Designing a minibinder against MgrA

The binder covered a largely helical surface of MgrA, an HTH-type transcriptional regulator from Eubacteriales, where aromatic and methionine side chains lay among charged ones. The binder had 64 residues and met this surface with an N-terminal loop and two helices. All structures and outcomes here were computed rather than measured, so even plausible effects on binding remain predictions.

Target sequence: MRRGPSPISKRIRIISNKFRELWDRNLQKYNLTGVQMEVLCYLKCNPDKEIHQREIEYWLQLKNPTVTGILNRLEEKGYITRRRNPDDGRFRIIEVTEKGNQVMEDMGEGARDLDDRIYDCMTDEEQTKLLELLDRILATMTENDGIKDGTDAENQAKKEHHFPDEPEEEKLQQHM

Starting binder: MRPPLSPFSQYLIAYLFYLAKELYEKNGDKEPYEKVKKALQEFFAKGGKDIEILIKAVEELYAQ

Folding the sequences together gives this model.
Amino acid sequence: MRRGPSPISKRIRIISNKFRELWDRNLQKYNLTGVQMEVLCYLKCNPDKEIHQREIEYWLQLKNPTVTGILNRLEEKGYITRRRNPDDGRFRIIEVTEKGNQVMEDMGEGARDLDDRIYDCMTDEEQTKLLELLDRILATMTENDGIKDGTDAENQAKKEHHFPDEPEEEKLQQHM
Amino acid sequence: MRPPLSPFSQYLIAYLFYLAKELYEKNGDKEPYEKVKKALQEFFAKGGKDIEILIKAVEELYAQ
């Protein structure tokens, strides 16, 4: 007979916090901050386009000196290069280097390794059952939450072999 | 001011690049990288908060 807070809720919170901590360590392993990773992602999403610092300032909603510092760090690490725009010498064109591309791929392997730690502690049958149970909990919480009309639990069930969707992440952030 | 990406969003983006690399090494085709690029462009265009876009992209790459 249970009394007080559910042990399940406690474990969900602890696991979520540990996931965040392990992922942050993965970034530190490659000497990156979260915002530095965001800049690299933006650049890789637009490889055929000359990206100027002002676009990064707009996208990140940060002022020039702050973005300059981020770009200086990335350039020091060899992840980007900067060259002068021939049409406007005050603005630099930002490009990802091969080392920058490689570090993004290496971080992806780190994400896979983190995922492997989760799956390696249980059998395929246990994974399937765990996903089923987590999806039931998510569906109940999403319907009662009222965040999305029509309750998209069916769409979220499609992620049986992946991490729960954004409503759980948003709720966890608000919970804190 | 746009909030920074959550650690989970960062993880999903890194995972997408991992999958595209794995598919490229297996098939010799860069199309998975183009799919990741489109998903990230949509994700950032919507404010970098709709992780369903990223999760759907992961599922599409696995379906190959």

Each design was made from, and compared with, the best design so far, and its changes were kept only if it ranked better. Changed residues always belong to the binder, and the partners they touch belong to the target.

1. Phe17→Tyr altered a first-helix residue that lay against the target's Lys44 and Met104. The design ranked better, and the change was kept. Tyrosine held both contacts and added Glu105 as the pose shifted. Its hydroxyl probably suited this charged rim while the ring preserved the packing.

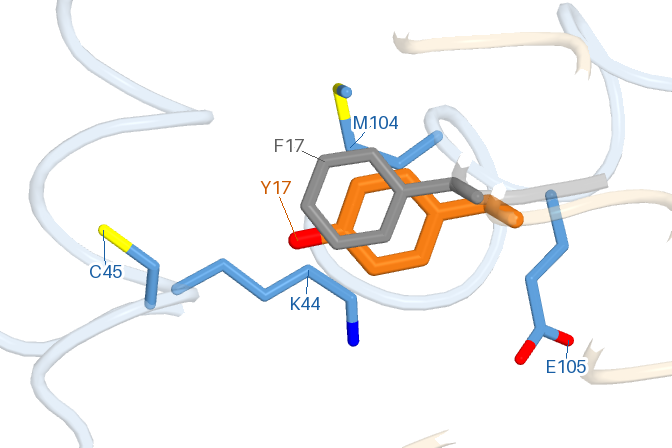
Phe17→Tyr near the target's Lys44, Met104 and Glu105, with the old side chain gray, the new one orange and target residues blue. These views use one predicted model apiece and draw its polar contacts as dashes; the discussion ignores those that don't recur across predictions.

2. Gln10→Met replaced a first-helix residue that hydrogen-bonded to the target's Trp23 and touched Met37. The predicted effect was negative. Methionine lay against Gly34 and Met37 but left Trp23, and binder Lys21 lost its salt bridge to Glu109. In this shifted pose, the new packing apparently did not repay those losses.

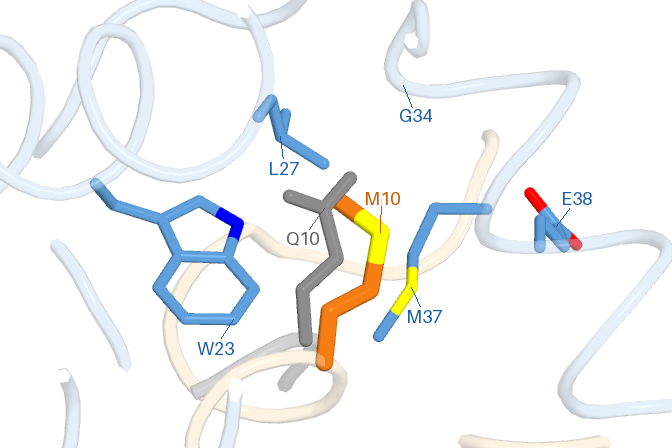
Gln10→Met with the target's Trp23, Gly34 and Met37.

3. Arg2→Phe + Leu5→Arg + Gln10→Met + Tyr11→Asn spanned the opening loop and first helix. Arg2 had formed a salt bridge with the target's Glu38, which Leu5 also touched. Gln10 had hydrogen-bonded to Trp23, and Tyr11 to Asp115 while resting on Phe19, Trp23 and Ala111. The design came out far behind in the prediction. Arg5 took over the salt bridge and Met10 reached Leu27, but Phe2 found no steady partner, and Asn11 traded Phe19 and Asp115 for a hydrogen bond to Asn26. Lost aromatic packing may have contributed, though no single change could be blamed.

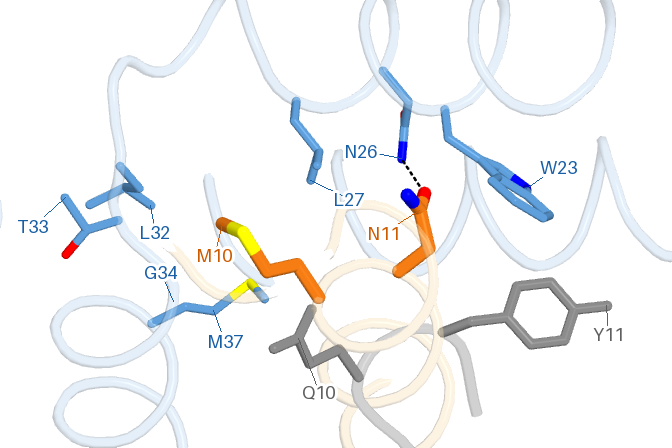
Tyr11→Asn and Gln10→Met with the target's Trp23, Asn26, Leu27 and Met37.

4. Tyr17→Glu removed the ring lying against the target's Lys44, Met104 and Glu105. The modelled interaction became much weaker. Glutamate only grazed Lys44, and binder Tyr33 lost its hold on Glu105. The position probably needed a broad ring, and a negative charge near Glu105 may have added repulsion.

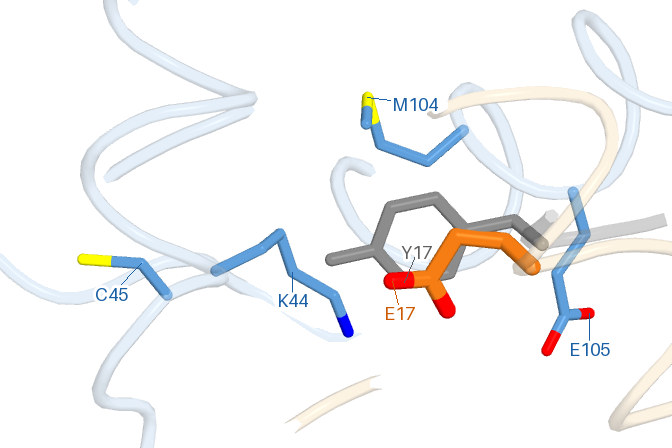
Tyr17→Glu with the target's Lys44, Met104 and Glu105.

5. Ala14→Val enlarged a small first-helix side chain facing the target's Trp23 and Met107. By the model, this design was more likely to bind, and it became the best design so far. Valine kept both neighbors and reached Met37, while the shifted pose brought binder Pro7 against Trp23. The extra methyl groups plausibly filled spare hydrophobic space.

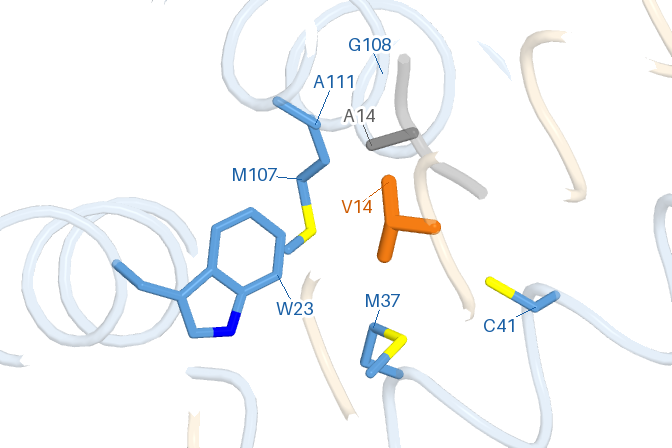
Ala14→Val among the target's Trp23, Met37 and Met107.

6. Pro7→Lys + Leu40→Thr + Lys46→Trp + Asp50→Leu involved both helices and a later loop. Pro7 had rested on the target's Arg20 and Trp23, Leu40 had brushed Trp59 and Leu60, and the other two had no steady partners. The design ranked far worse. It could not be placed reliably on the target, so contacts offered no explanation, although a lysine near Arg20 might have been repelled.

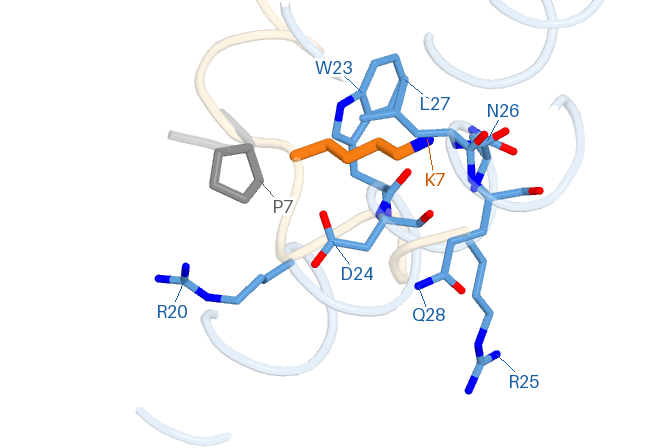
Pro7→Lys near the target's Arg20 and Trp23, with the variant laid onto the earlier design's pose.

7. Asn27→Thr changed a first-helix residue with no lasting target contact. The prediction was essentially unchanged, so asparagine stayed. Threonine also made no steady contact, which probably explained the indifference.

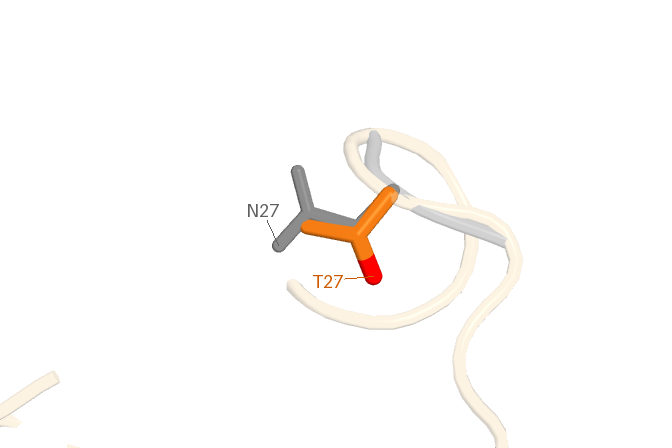
Asn27→Thr, with no target residue close enough to be drawn.

8. Gln10→Met was now made alongside Val14, again replacing the glutamine that hydrogen-bonded to the target's Trp23 and touched Met37. The predicted effect was strongly negative. Methionine met Trp23 and Gly34 but not Met37, and the shifted pose drew binder Lys37 away from Tyr42, Cys45 and Asn46. Here too, it seemed to give up the hydrogen bond without finding a snug fit.

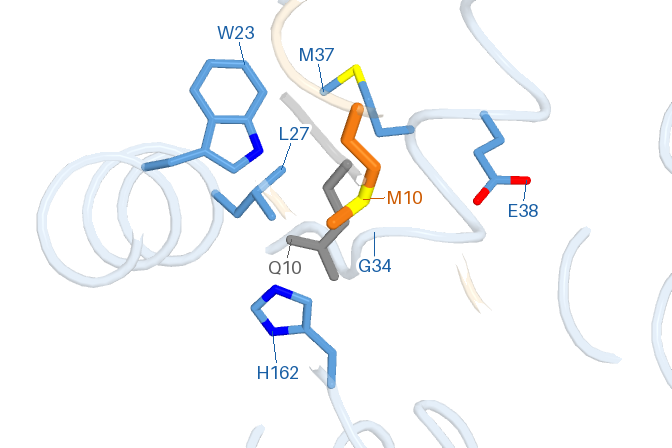
Gln10→Met beside the target's Trp23, Gly34 and Met37.

9. Leu16→Ala shortened a first-helix residue that had no steady target partner. The design came out behind in the prediction. Alanine had no partner either, yet the binder adopted a different pose. Direct contacts did not explain this; leucine may have supported the binder's own fold.

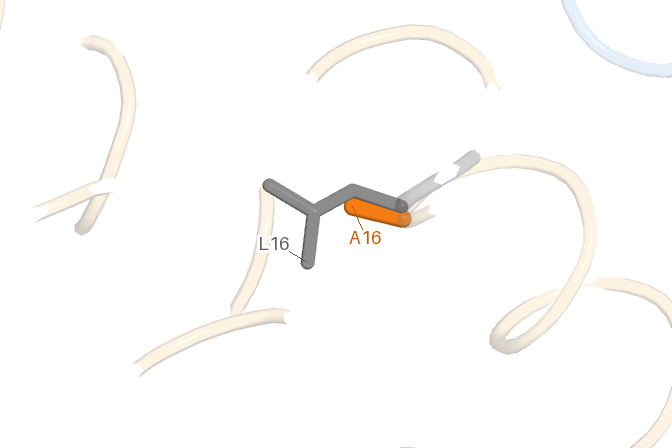
Leu16→Ala, with the old binder laid onto the new pose and no target residue close enough to be drawn.

10. Tyr11→Met replaced a ring that touched the target's Phe19, Trp23, Ala111 and Leu114 and hydrogen-bonded to Asp115. The modelled interaction got weaker. Methionine retained Phe19, Trp23 and Ala111 but lost Leu114 and the hydrogen bond. With the rest of the binder unchanged, tyrosine's reach and hydroxyl seemed to matter.

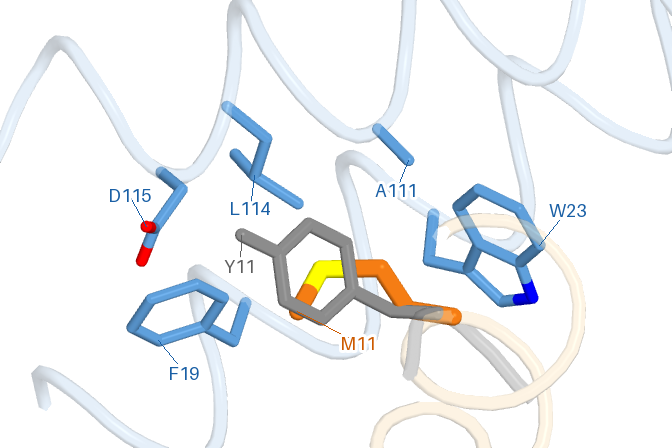
Tyr11→Met with the target's Phe19, Trp23, Ala111, Leu114 and Asp115.

11. Tyr11→Phe + Val14→Ala + Tyr18→Phe + Gln41→Glu affected both helices. Tyr11 had hydrogen-bonded to the target's Asp115, Val14 had touched Trp23, Met37 and Met107, Tyr18 had covered Gly108, Glu109 and Arg112, and Gln41 had met Tyr58 and Trp59. By the model, the design was less likely to bind. Phe18 kept its neighbors, but Phe11 lost the hydrogen bond, Ala14 lost Met37 and Glu41 lost Tyr58. Undoing the favorable valine probably contributed, though the effects were not separated.

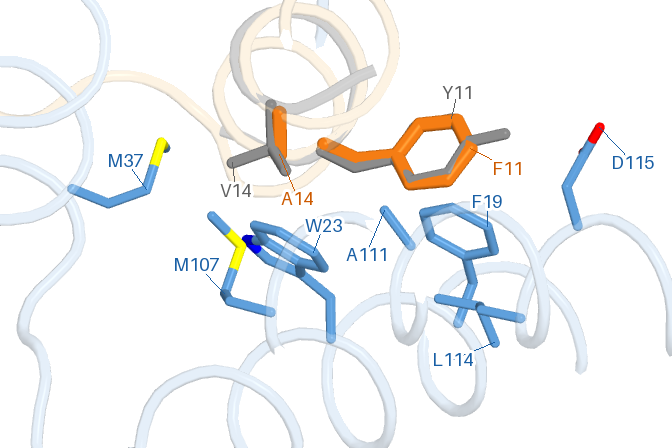
Tyr11→Phe and Val14→Ala with the target's Phe19, Trp23, Met37 and Asp115.

12. Lys49→Arg exchanged positive side chains at a loop position without steady target contact. The ranking held about level, and the change was not kept. Arginine likewise found no partner, so the interface presumably felt little difference.

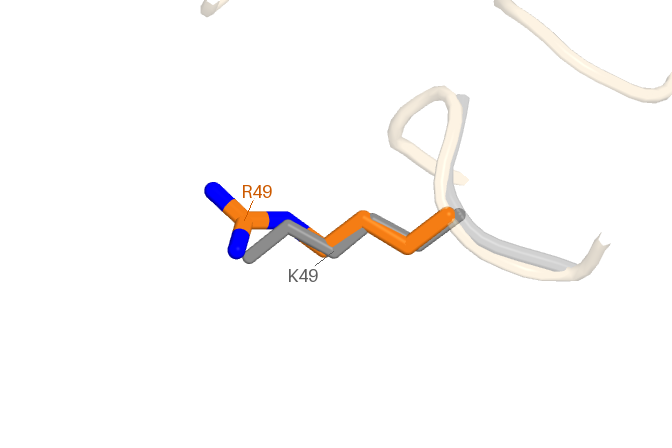
Lys49→Arg, with no target residue near enough to be drawn.

13. Gln10→Met + Tyr11→Met + Leu40→Gly + Lys49→Arg removed the hydrogen bonds from Gln10 to the target's Trp23 and from Tyr11 to Asp115. Leu40 had only skimmed Trp59 and Leu60, and Lys49 had no steady partner. The design came out ahead in the prediction, and all four changes were carried forward. In a different pose, Met10 lay against Trp23, Met37, Glu38 and Cys41, Met11 against Phe19 and Trp23, and Gly40 just reached Cys45. Each methionine had been unfavorable alone, so the gain appeared to depend on the combination. Glycine may have made room for the new pose, but it was never tested separately.

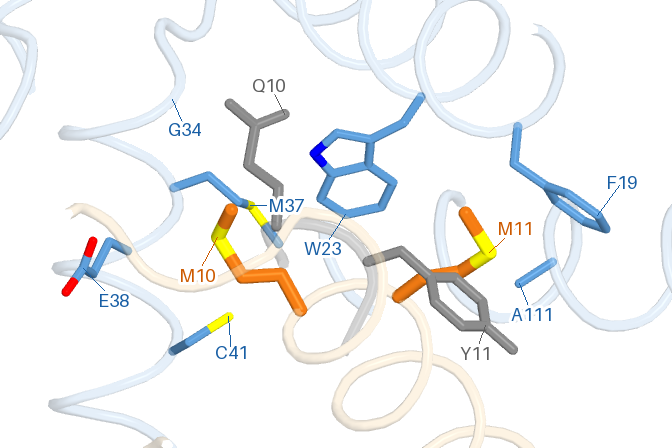
Gln10→Met and Tyr11→Met with the target's Phe19, Trp23, Met37, Glu38 and Cys41.

14. Leu5→Val shortened a loop residue that touched the target's Glu38 and hydrogen-bonded to it through the backbone. The predicted effect was neutral, and leucine remained. Valine preserved both interactions despite a shift in pose, as might be expected when a bond depends on the main chain.

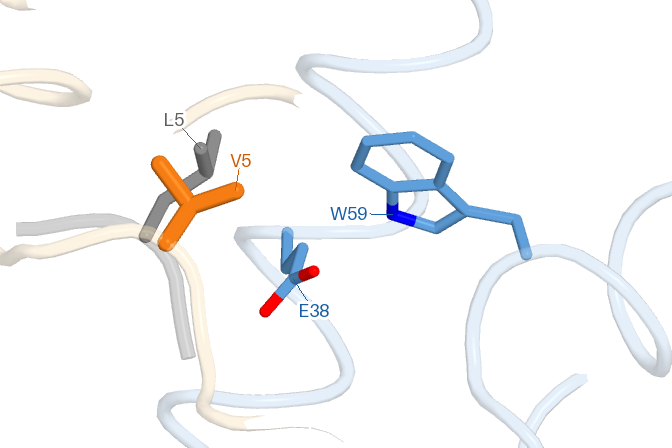
Leu5→Val near the target's Glu38 and Trp59.

15. Pro3→Lys + Leu5→Arg + Phe8→Leu + Val14→Tyr altered the loop and first helix. Pro3 had touched the target's Glu168, Leu5 had met Glu38, Phe8 had lain against Ser16 and Phe19, and Val14 against Trp23, Met104, Met107 and Gly108. The design ranked worse. Arg5 gained a salt bridge to Glu38 and hydrogen bonds to the backbone of Trp59 and Leu60. However, Lys3 lost Glu168, Leu8 traded Ser16 for Phe163, and Tyr14 traded Trp23 for Met37. Tyrosine may have been too bulky, since both neighboring binder methionines lost contacts, but its effect was not isolated.

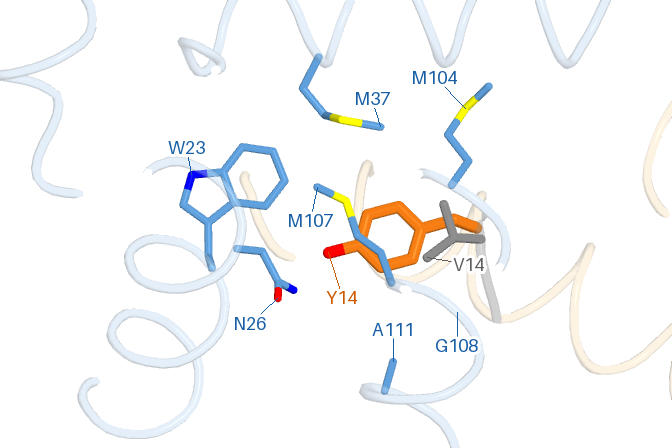
Val14→Tyr among the target's Trp23, Met37, Met104 and Met107.

16. Pro3→Leu replaced the loop proline touching the target's Glu168. The design was about as likely to bind, by the model, and was set aside. Leucine made no steady contact, while binder Arg2 gained a salt bridge to Glu38. Either the loss was minor or the gain offset it.

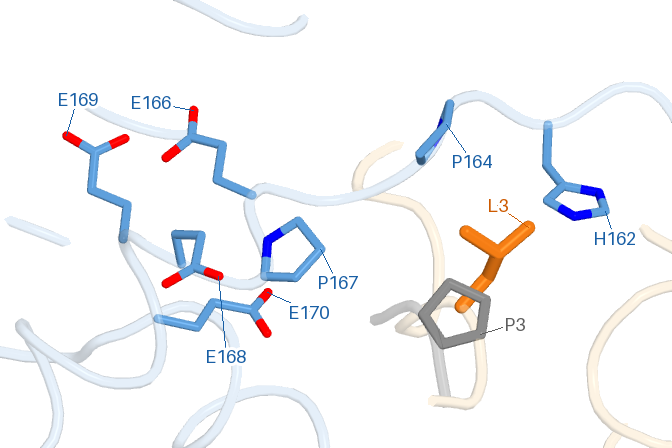
Pro3→Leu near the target's Pro167, Glu168 and Glu169.

17. Pro4→Asn + Phe8→Ile + Ile13→Val + Arg49→Lys involved two loops and the first helix. Pro4 had grazed the target's Glu38, Phe8 had touched Ser16 and Phe19, Ile13 had met Cys41 and Cys45, and Arg49 had no steady partner. The modelled interaction stayed about as strong, and none of the changes was kept. Asn4 hydrogen-bonded to Glu38 and the Trp59 backbone, Val13 held both cysteines, and Ile8 and Lys49 made no lasting contact. Gains and losses may have cancelled.

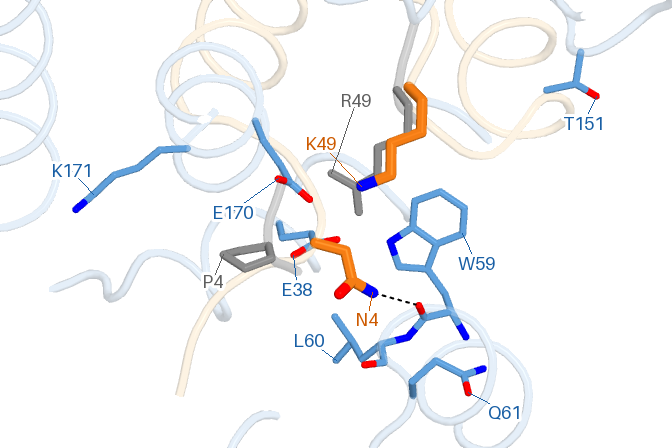
Pro4→Asn and Arg49→Lys, with the target's Glu38, Trp59 and Leu60 among the residues drawn.

18. Arg2→Lys changed a loop residue lying along the target's Trp59, Leu60 and Gln61. The design ranked about the same, so arginine stayed. Lysine lost Leu60 but kept the others and hydrogen-bonded to the Trp59 backbone, suggesting that either long, positive side chain suited this edge.

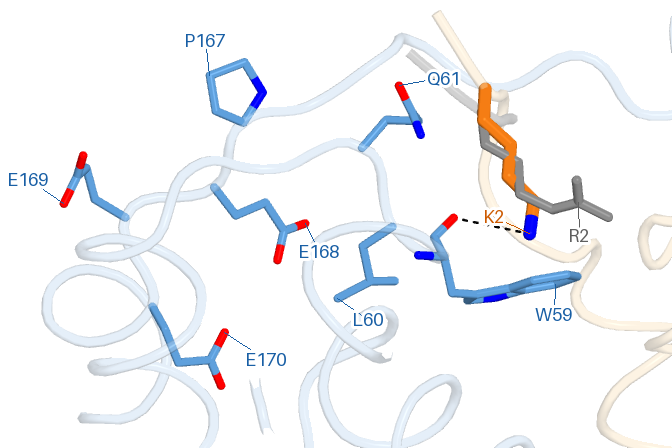
Arg2→Lys beside the target's Trp59, Leu60 and Gln61.

Design 13 was the best overall. It ranked far better than the start, had a confidently predicted interface, and carried Gln10→Met + Tyr11→Met + Ala14→Val + Phe17→Tyr + Leu40→Gly + Lys49→Arg.

Final binder: MRPPLSPFSMMLIVYLYYLAKELYEKNGDKEPYEKVKKAGQEFFAKGGRDIEILIKAVEELYAQ

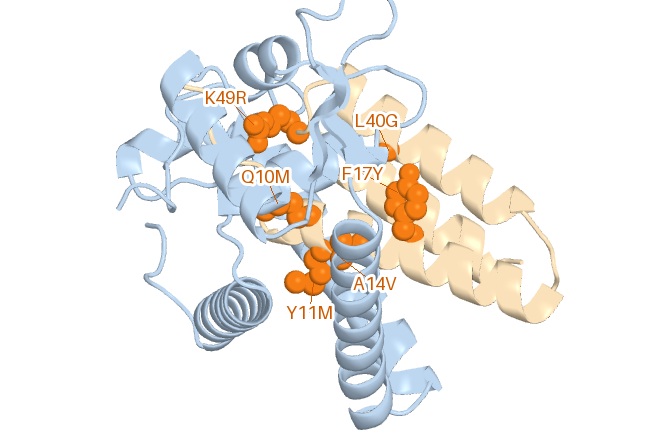
The whole final complex, with the target pale blue, the binder pale orange and side chains that differ from the start as orange spheres.

The predictions favored a first helix that presented hydrophobic side chains to the target's Phe19, Trp23, Met37 and Met107. Binder position 14 did best with a compact branched residue, valine, and position 17 with tyrosine beside the target's Lys44. Positions 10 and 11 worked as hydrogen-bonding glutamine and tyrosine in one pose, and as paired methionines, accompanied by Gly40, in another. Around this core, the final model placed binder Tyr15, Tyr18 and Glu22 against the target's Arg112, with Tyr15 also hydrogen-bonding to Asp115. On the second helix, binder Phe44 covered the target's Cys41, Tyr42, Cys45 and Trp59, while Lys37 and Gln41 made polar contacts with Asp48.

Conservative changes at binder positions 2, 5, 27 and 49 made little predicted difference. The predictions argued against glutamate at 17, a lone methionine substitution at 10 or 11, and trimming Leu16 to alanine, even though it had no steady contact with the target.